# Editing a minibinder against spore cortex-lytic protein

The target is spore cortex-lytic protein from Bacillota.

Target sequence: MGAMKPEHLWWALLALILIQTVAGGGDGQARGPGLERARPTAPVHATAADRHLLAWLVYWEARGEPFEGQVAVAAVVLNRVRHPDFPDSIRGVVFQPGQFQPLDTHRYSASAQIPPNIYQAVDLALGGSDPSMGALFFYNPRLTRNPSFWAGRPVVRKIGNHVFTR

Starting binder: MAKKLLEIFKASGYDPDKFDAEKFVDDLFEEGKDIPLMKLANIVHQALEAMEYILIEEGAEDDEELRKFLEQVRRVKELSFKKVGEKLQ

A model of the two together, with the target as the first chain:
Amino acid sequence: MGAMKPEHLWWALLALILIQTVAGGGDGQARGPGLERARPTAPVHATAADRHLLAWLVYWEARGEPFEGQVAVAAVVLNRVRHPDFPDSIRGVVFQPGQFQPLDTHRYSASAQIPPNIYQAVDLALGGSDPSMGALFFYNPRLTRNPSFWAGRPVVRKIGNHVFTR
Amino acid sequence: MAKKLLEIFKASGYDPDKFDAEKFVDDLFEEGKDIPLMKLANIVHQALEAMEYILIEEGAEDDEELRKFLEQVRRVKELSFKKVGEKLQ
């Protein structure tokens, strides 16, 4: 009984899902339907300084990656903030010793100029987007010094040059 | 819930052998062109991510029809991120 053209019906169905999500009340009360946003992404509070620091990290980790990959790298940091085995702040995660090699080679400066598209990727991640689908780690298989460590981890997604894992 | 999502899409004309993900994404962003890009992107990507999450959690990789649907959801998501990145340049 499809009276509407397929492309219009797809758009209408997506708009209904989007209206439910945008209404802002979908994370607390509408438990049960399978159409709700992925539940484990509790909001992470980010100050302007946190936003700048996250954008700086994404720039050095993913400046040559596709936009989706830049959002995913930001999301991994936020996934760690939510995870009990990691520090509970953006600053704590980013500065966790040994976790992000660019911090050893590029000094963080609060006045660093970061391209606007990197901020836009960070803002999507802060808004709840997670193309890594809950990953806690990422690596470039062509650059890693420890391929045997990574080969044993479950791959969640591959985006650009990065492999995202739990 | 994954089967309900697939049945809704099939009722709307989804056919895994003929679905054109690139056309779907182009039409979506054309119909949404009057919405600020970052707002539209946030809505679209979170909806697609929720769909992907439901499919994975309910074992879509173990059901051939649901696995094909999951692949299309992933493809649409990839193309949507690509289109947003292009528009931001």

All structures and binding outcomes here are computed predictions, untested by experiment.

## 1. E78R

What does reversing a charge on the binder's helix 4 with E78R do? Predicted affinity is about unchanged. Glutamate and arginine alike only graze the target's Glu68, probably too lightly for charge to matter. The starting design stays.

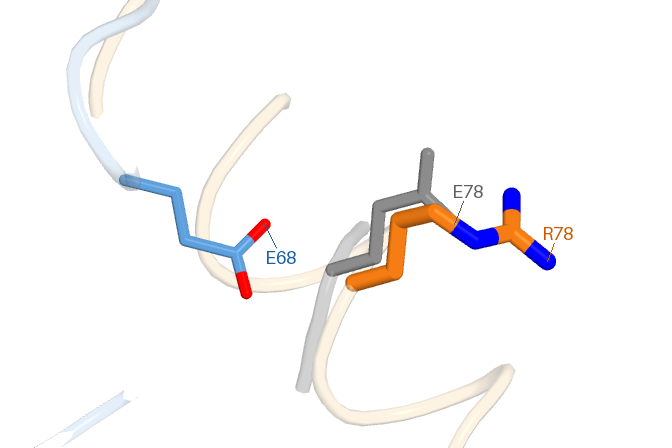
E78R beside target Glu68, with the old side chain gray, the new one orange and target residues blue. Throughout, dashed lines are the polar contacts of just the one model drawn; the text goes by what most predictions agree on, which may be fewer bonds.

## 2. L28V/E31Q

How does L28V/E31Q fare on helix 2? The pair is predicted to be harmless, and is not kept. Binder position 28 has no lasting target contact either way, while Gln31 brushes the target's His8 much as Glu31 brushes His8 and Trp11.

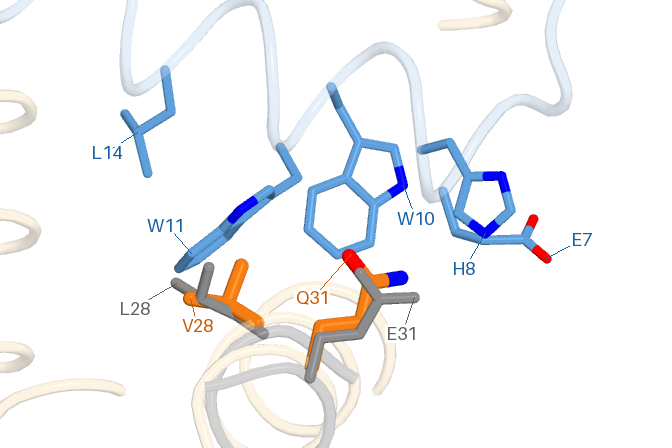
L28V/E31Q with target Glu7, His8, Trp10, Trp11 and Leu14.

## 3. F81N

What if F81N swaps an aromatic ring on helix 4 for a small amide? Predicted affinity decreases sharply, and the edit is dropped. The binder's Phe81 nestles against the target's Phe67, Glu68, Val71 and Pro131; with asparagine, the binder cannot be placed reliably. This mostly nonpolar patch probably needs a large hydrophobic partner.

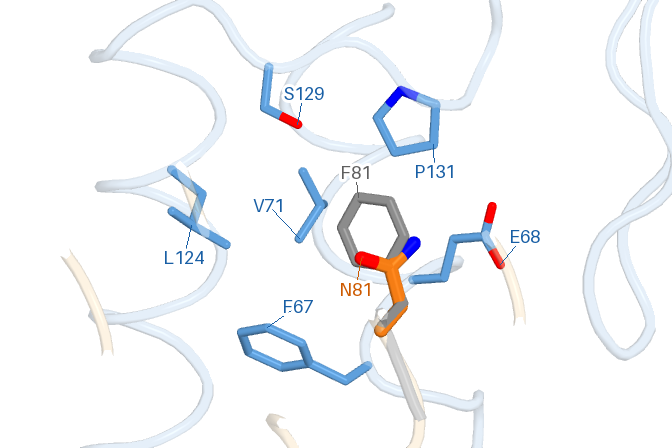
F81N laid onto the earlier design's pose, with target Phe67, Glu68, Val71 and Pro131.

## 4. F9L

Does F9L, on helix 1, make a difference? Hardly any, by the model, so Phe9 stays. Unlike the phenylalanine, Leu9 rests against the target's Trp10, as does the binder's Phe69 in the shifted pose. New contacts need not bring a predicted gain.

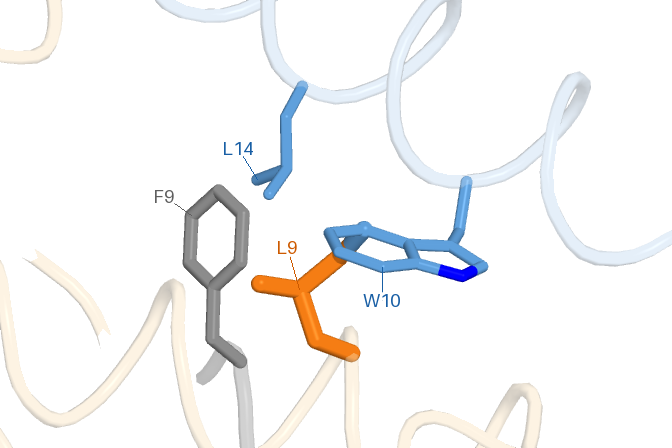
F9L with target Trp10 and Leu14.

## 5. D27E/E31Q

What comes of the conservative helix 2 pair D27E/E31Q? Predicted affinity holds level, and neither edit advances. Binder position 27 still finds no regular partner, and position 31 merely trades faint contact with the target's His8 and Trp11 for faint contact with Glu7.

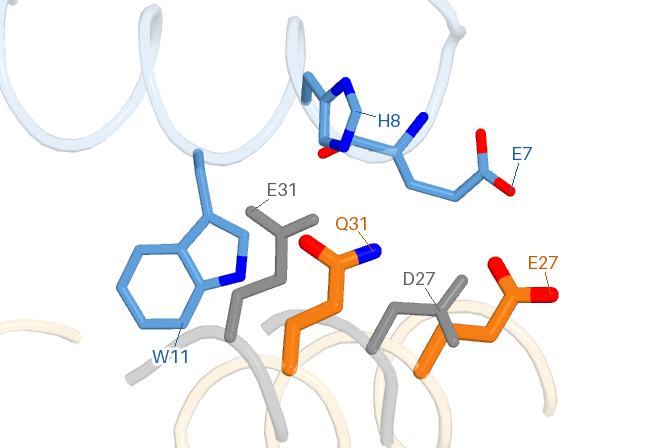
D27E/E31Q with target Glu7, His8 and Trp11.

## 6. M38E/I43P

How does helix 3 take M38E/I43P? The result is a large predicted loss, and both are discarded. The binder's Met38 lies against the target's Gln120 and Leu124, while Ile43 has no stable contact; the variant has no convincing bound arrangement. Charge beside leucine may be costly, or proline may disrupt the helix, but the effects cannot be separated.

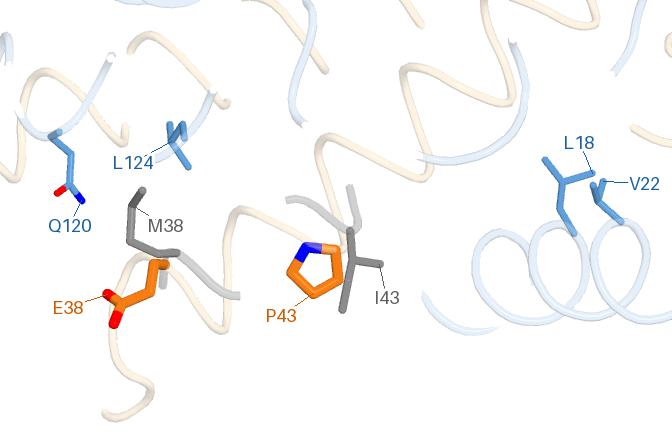
M38E/I43P with target Leu18, Val22, Gln120 and Leu124.

## 7. E31A

What happens when E31A trims a helix 2 side chain to a methyl group? The model finds binding about as likely as before, so nothing is adopted. The pose moves, and Ala31 skims the target's Leu9 instead of His8 and Trp11. The glutamate apparently contributes little.

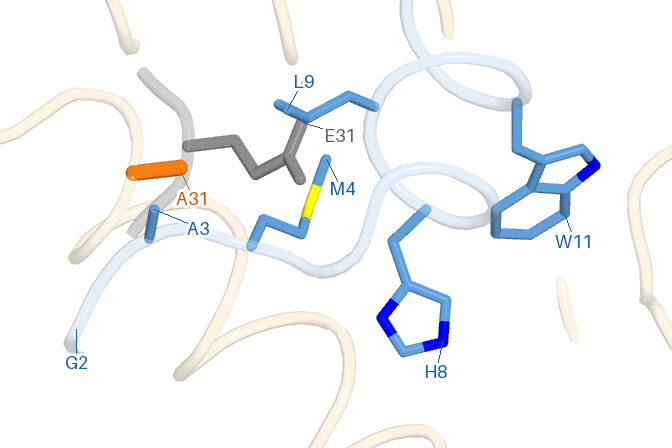
E31A with target residues including His8, Leu9 and Trp11.

## 8. E52A

And the same trim on helix 3, E52A? Predicted affinity is lower, so Glu52 remains. This binder residue leans on the target's Met133, and with alanine the pose becomes uncertain. Glutamate's longer carbon chain may supply packing that alanine cannot.

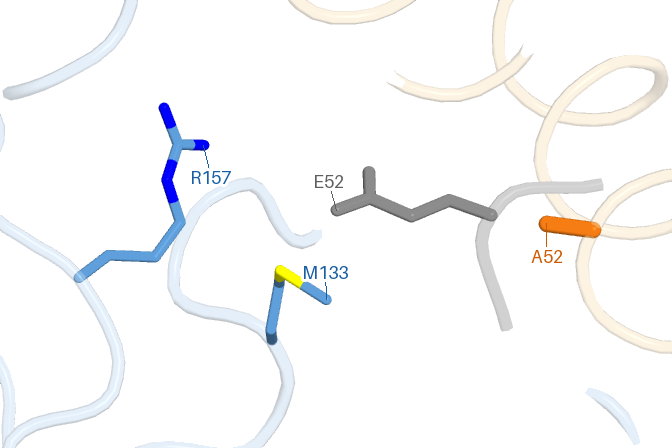
E52A with target Met133 and Arg157.

## 9. F9W/E31L

What does added nonpolar surface on helices 1 and 2, through F9W/E31L, bring? No clear predicted change, and the pair is set aside. In a shifted pose, the binder's Leu31 meets the target's Trp10, and the previously unengaged position 9 grazes target Met4 and Ala12. The contacts do not explain why this yields nothing.

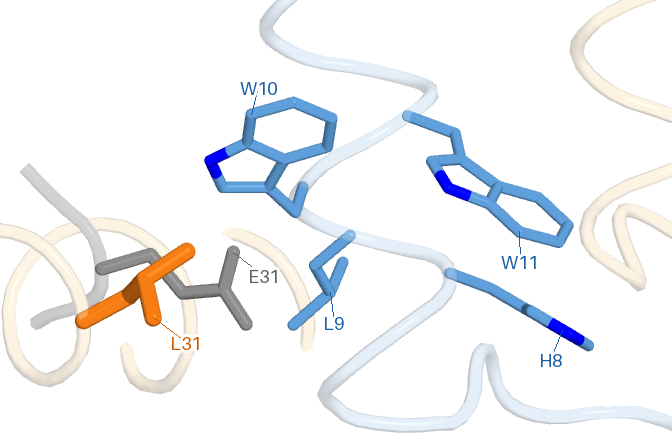
E31L with target His8, Leu9, Trp10 and Trp11.

## 10. M1E

Does M1E, at the binder's N-terminus, matter? It is predicted to be harmless. Although the pose moves, neither residue holds a contact with the target. The starting sequence is still the best design so far.

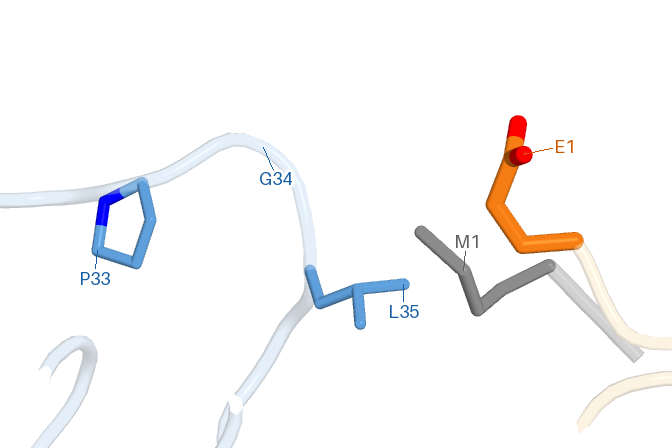
M1E with target Pro33, Gly34 and Leu35.

## 11. E31Q/G85A

What about E31Q/G85A, on helices 2 and 4? Predicted affinity is much higher, making this the best design so far. Both positions go from glancing contact to packing, Gln31 against the target's Glu7 and Ala85 against its Phe67. As the pose shifts, the binder's Asn42 leaves target Leu124 for Gly127 and a hydrogen bond to Ser129.

Alanine adds a nonpolar methyl group and favors a helix more than glycine does. Since earlier pairs containing E31Q change little, G85A is the likelier cause, though no variant isolates it.

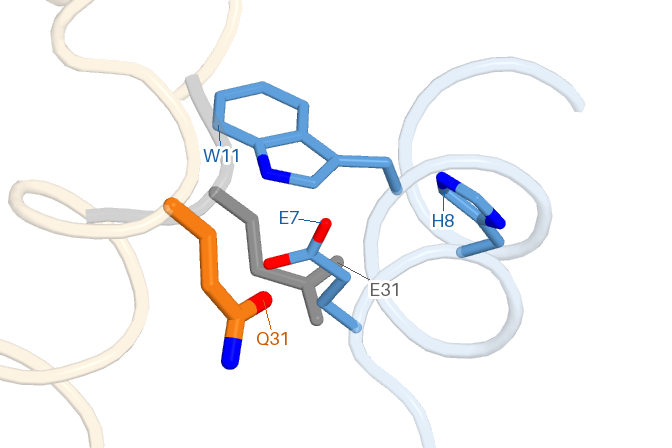
E31Q with target Glu7, His8 and Trp11.

## 12. N42H

On this background, what does N42H do in helix 3? The variant is far less likely to bind, by the model, and is rejected. The binder's Asn42 hydrogen-bonds to the target's Ser129 and Gly127 backbone; His42 sits against Leu124 and Gly127 with neither bond. The binder's His45 also loses its bond to Ser129, suggesting that the bulkier ring upsets a small polar network.

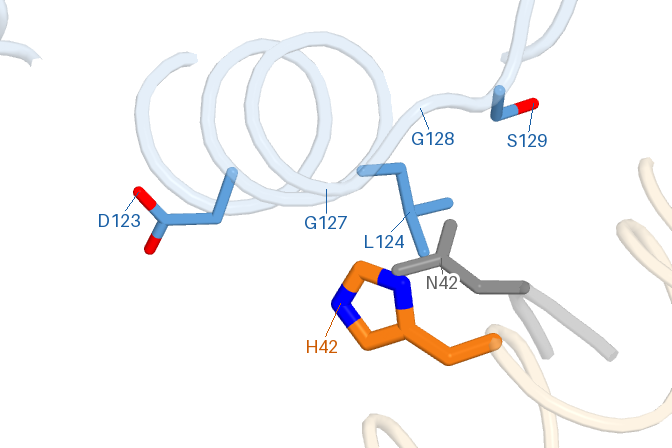
N42H with target Leu124, Gly127 and Ser129.

## 13. N42K/I43S

How does N42K/I43S compare on the same helix? It is predicted to be harmful, and is left behind. The binder's Lys42 still touches target Gly127, but the same hydrogen bonds vanish, a plausible cost again. Position 43 only swaps a light touch on target Leu18 for one on Ile17, yet serine could share the blame.

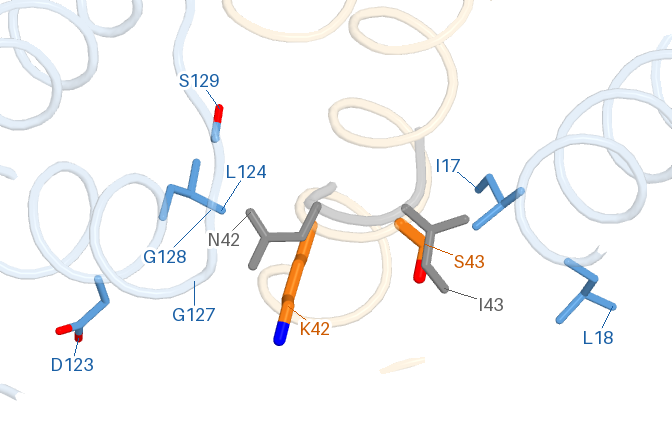
N42K/I43S with target Ile17, Leu18, Gly127 and Ser129.

## 14. H45F

What if H45F replaces a polar ring on helix 3 with a nonpolar one? Predicted affinity increases, and the edit joins the best design so far. The binder's His45 hydrogen-bonds to the target's Ser129, whereas Phe45 settles against Leu124. In the shifted pose, Ser129 also loses its bond to binder Asn42 but gains one to Glu49. Covering the leucine may outweigh the lost bonds, although new contacts elsewhere could contribute.

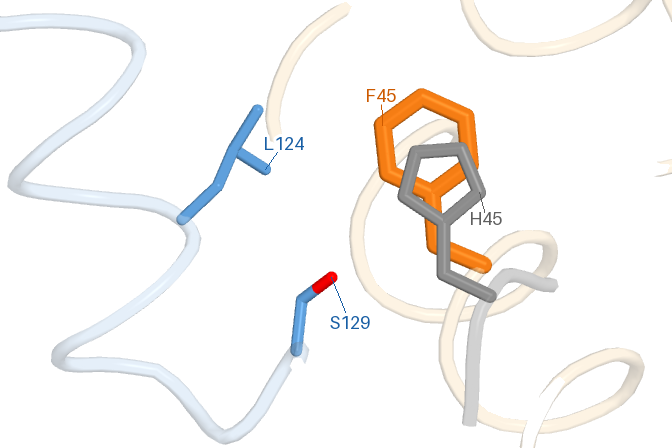
H45F with target Leu124 and Ser129.

## 15. K77H

What follows from K77H on helix 4? A predicted gain, and this becomes the best design so far. The binder's Lys77 holds a positive charge near the target's Arg157, while the largely neutral His77 rests on target Pro131. Its neighbor Phe81 also gains contact with target Phe67. Reduced repulsion and closer packing probably both help.

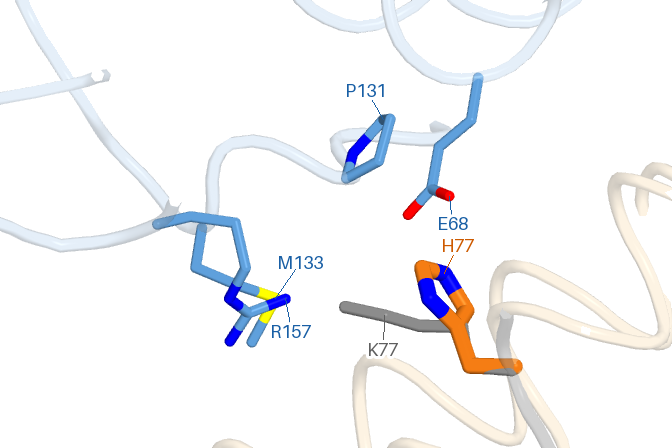
K77H with target Glu68, Pro131, Met133 and Arg157.

## 16. D27E

Does lengthening an acid on helix 2 with D27E matter now? Predicted affinity stays about the same, so Asp27 is retained. It lies near the target's similarly charged Glu7, whereas Glu27 reaches Leu9. Neither interaction appears to carry much weight.

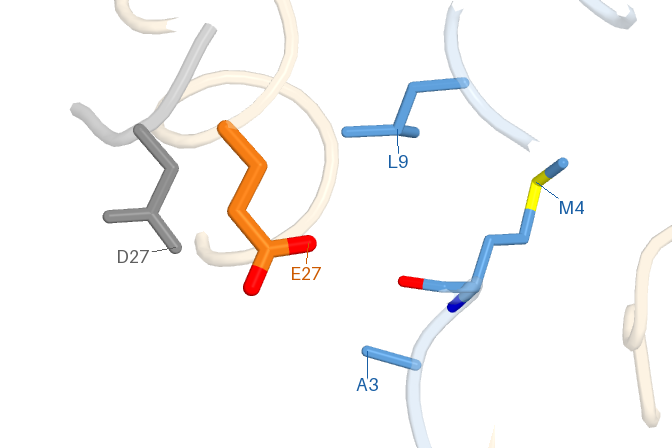
D27E with target Ala3, Met4 and Leu9.

## 17. M38E/H77K

What happens when M38E/H77K puts charges on helices 3 and 4? Predicted affinity is far lower, and neither is kept. The binder's Glu38 only skims the target's Leu124, giving up methionine's packing there and on Gln120. Lys77 abandons target Pro131 and again faces Arg157. Undoing K77H probably explains part of the loss, and its size suggests that M38E adds to it, though that edit is never tried alone.

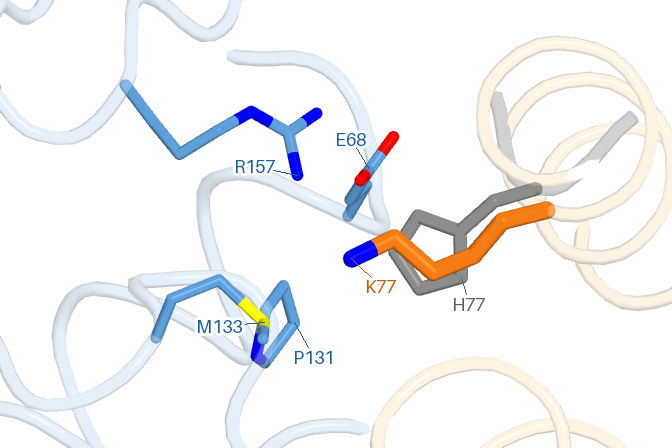
H77K with target Glu68, Pro131, Met133 and Arg157.

## What does this target want from a binder?

The best design overall carries E31Q/H45F/K77H/G85A, and its predicted affinity is far higher than the starting design's.

Final binder: MAKKLLEIFKASGYDPDKFDAEKFVDDLFEQGKDIPLMKLANIVFQALEAMEYILIEEGAEDDEELRKFLEQVRRVHELSFKKVAEKLQ

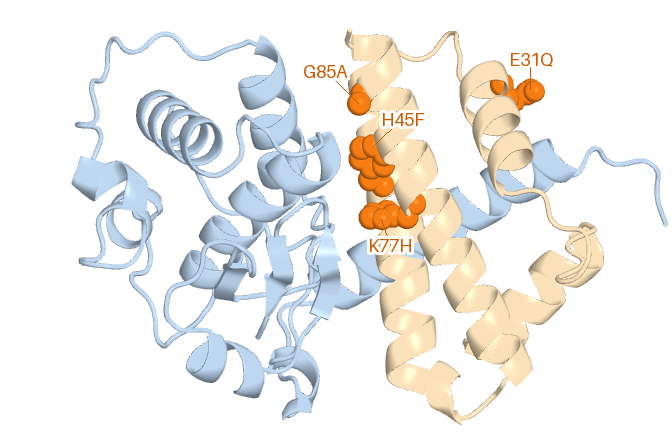
The final complex, with the target pale blue, the binder pale orange and side chains that differ from the start as orange spheres.

On the binder's helix 4, the predictions favor hydrophobic cover for the target's Phe67, Val71 and Pro131: a large ring at 81, supported by Leu88 and probably alanine at 85. At 77, near target Arg157, they prefer histidine to positively charged lysine.

On helix 3, they favor nonpolar Met38 and Phe45 against target Leu124. They also favor keeping Asn42, along with Glu52, which in the final model touches target Met133 and forms a salt bridge with Arg157. The binder's Gln46 and Glu49 hydrogen-bond to the target loop from Gly127 to Asp130, though no edit probes them.

Helices 1 and 2 end up against the target's N-terminal helix around Trp10 and Trp11, but edits confined to them make little predicted difference. The predictions argue against a small polar residue at binder position 81, alanine at 52 and histidine at 42. Less certainly, because these appear only in pairs, they also disfavor lysine at 42, glutamate at 38, and proline or serine at 43.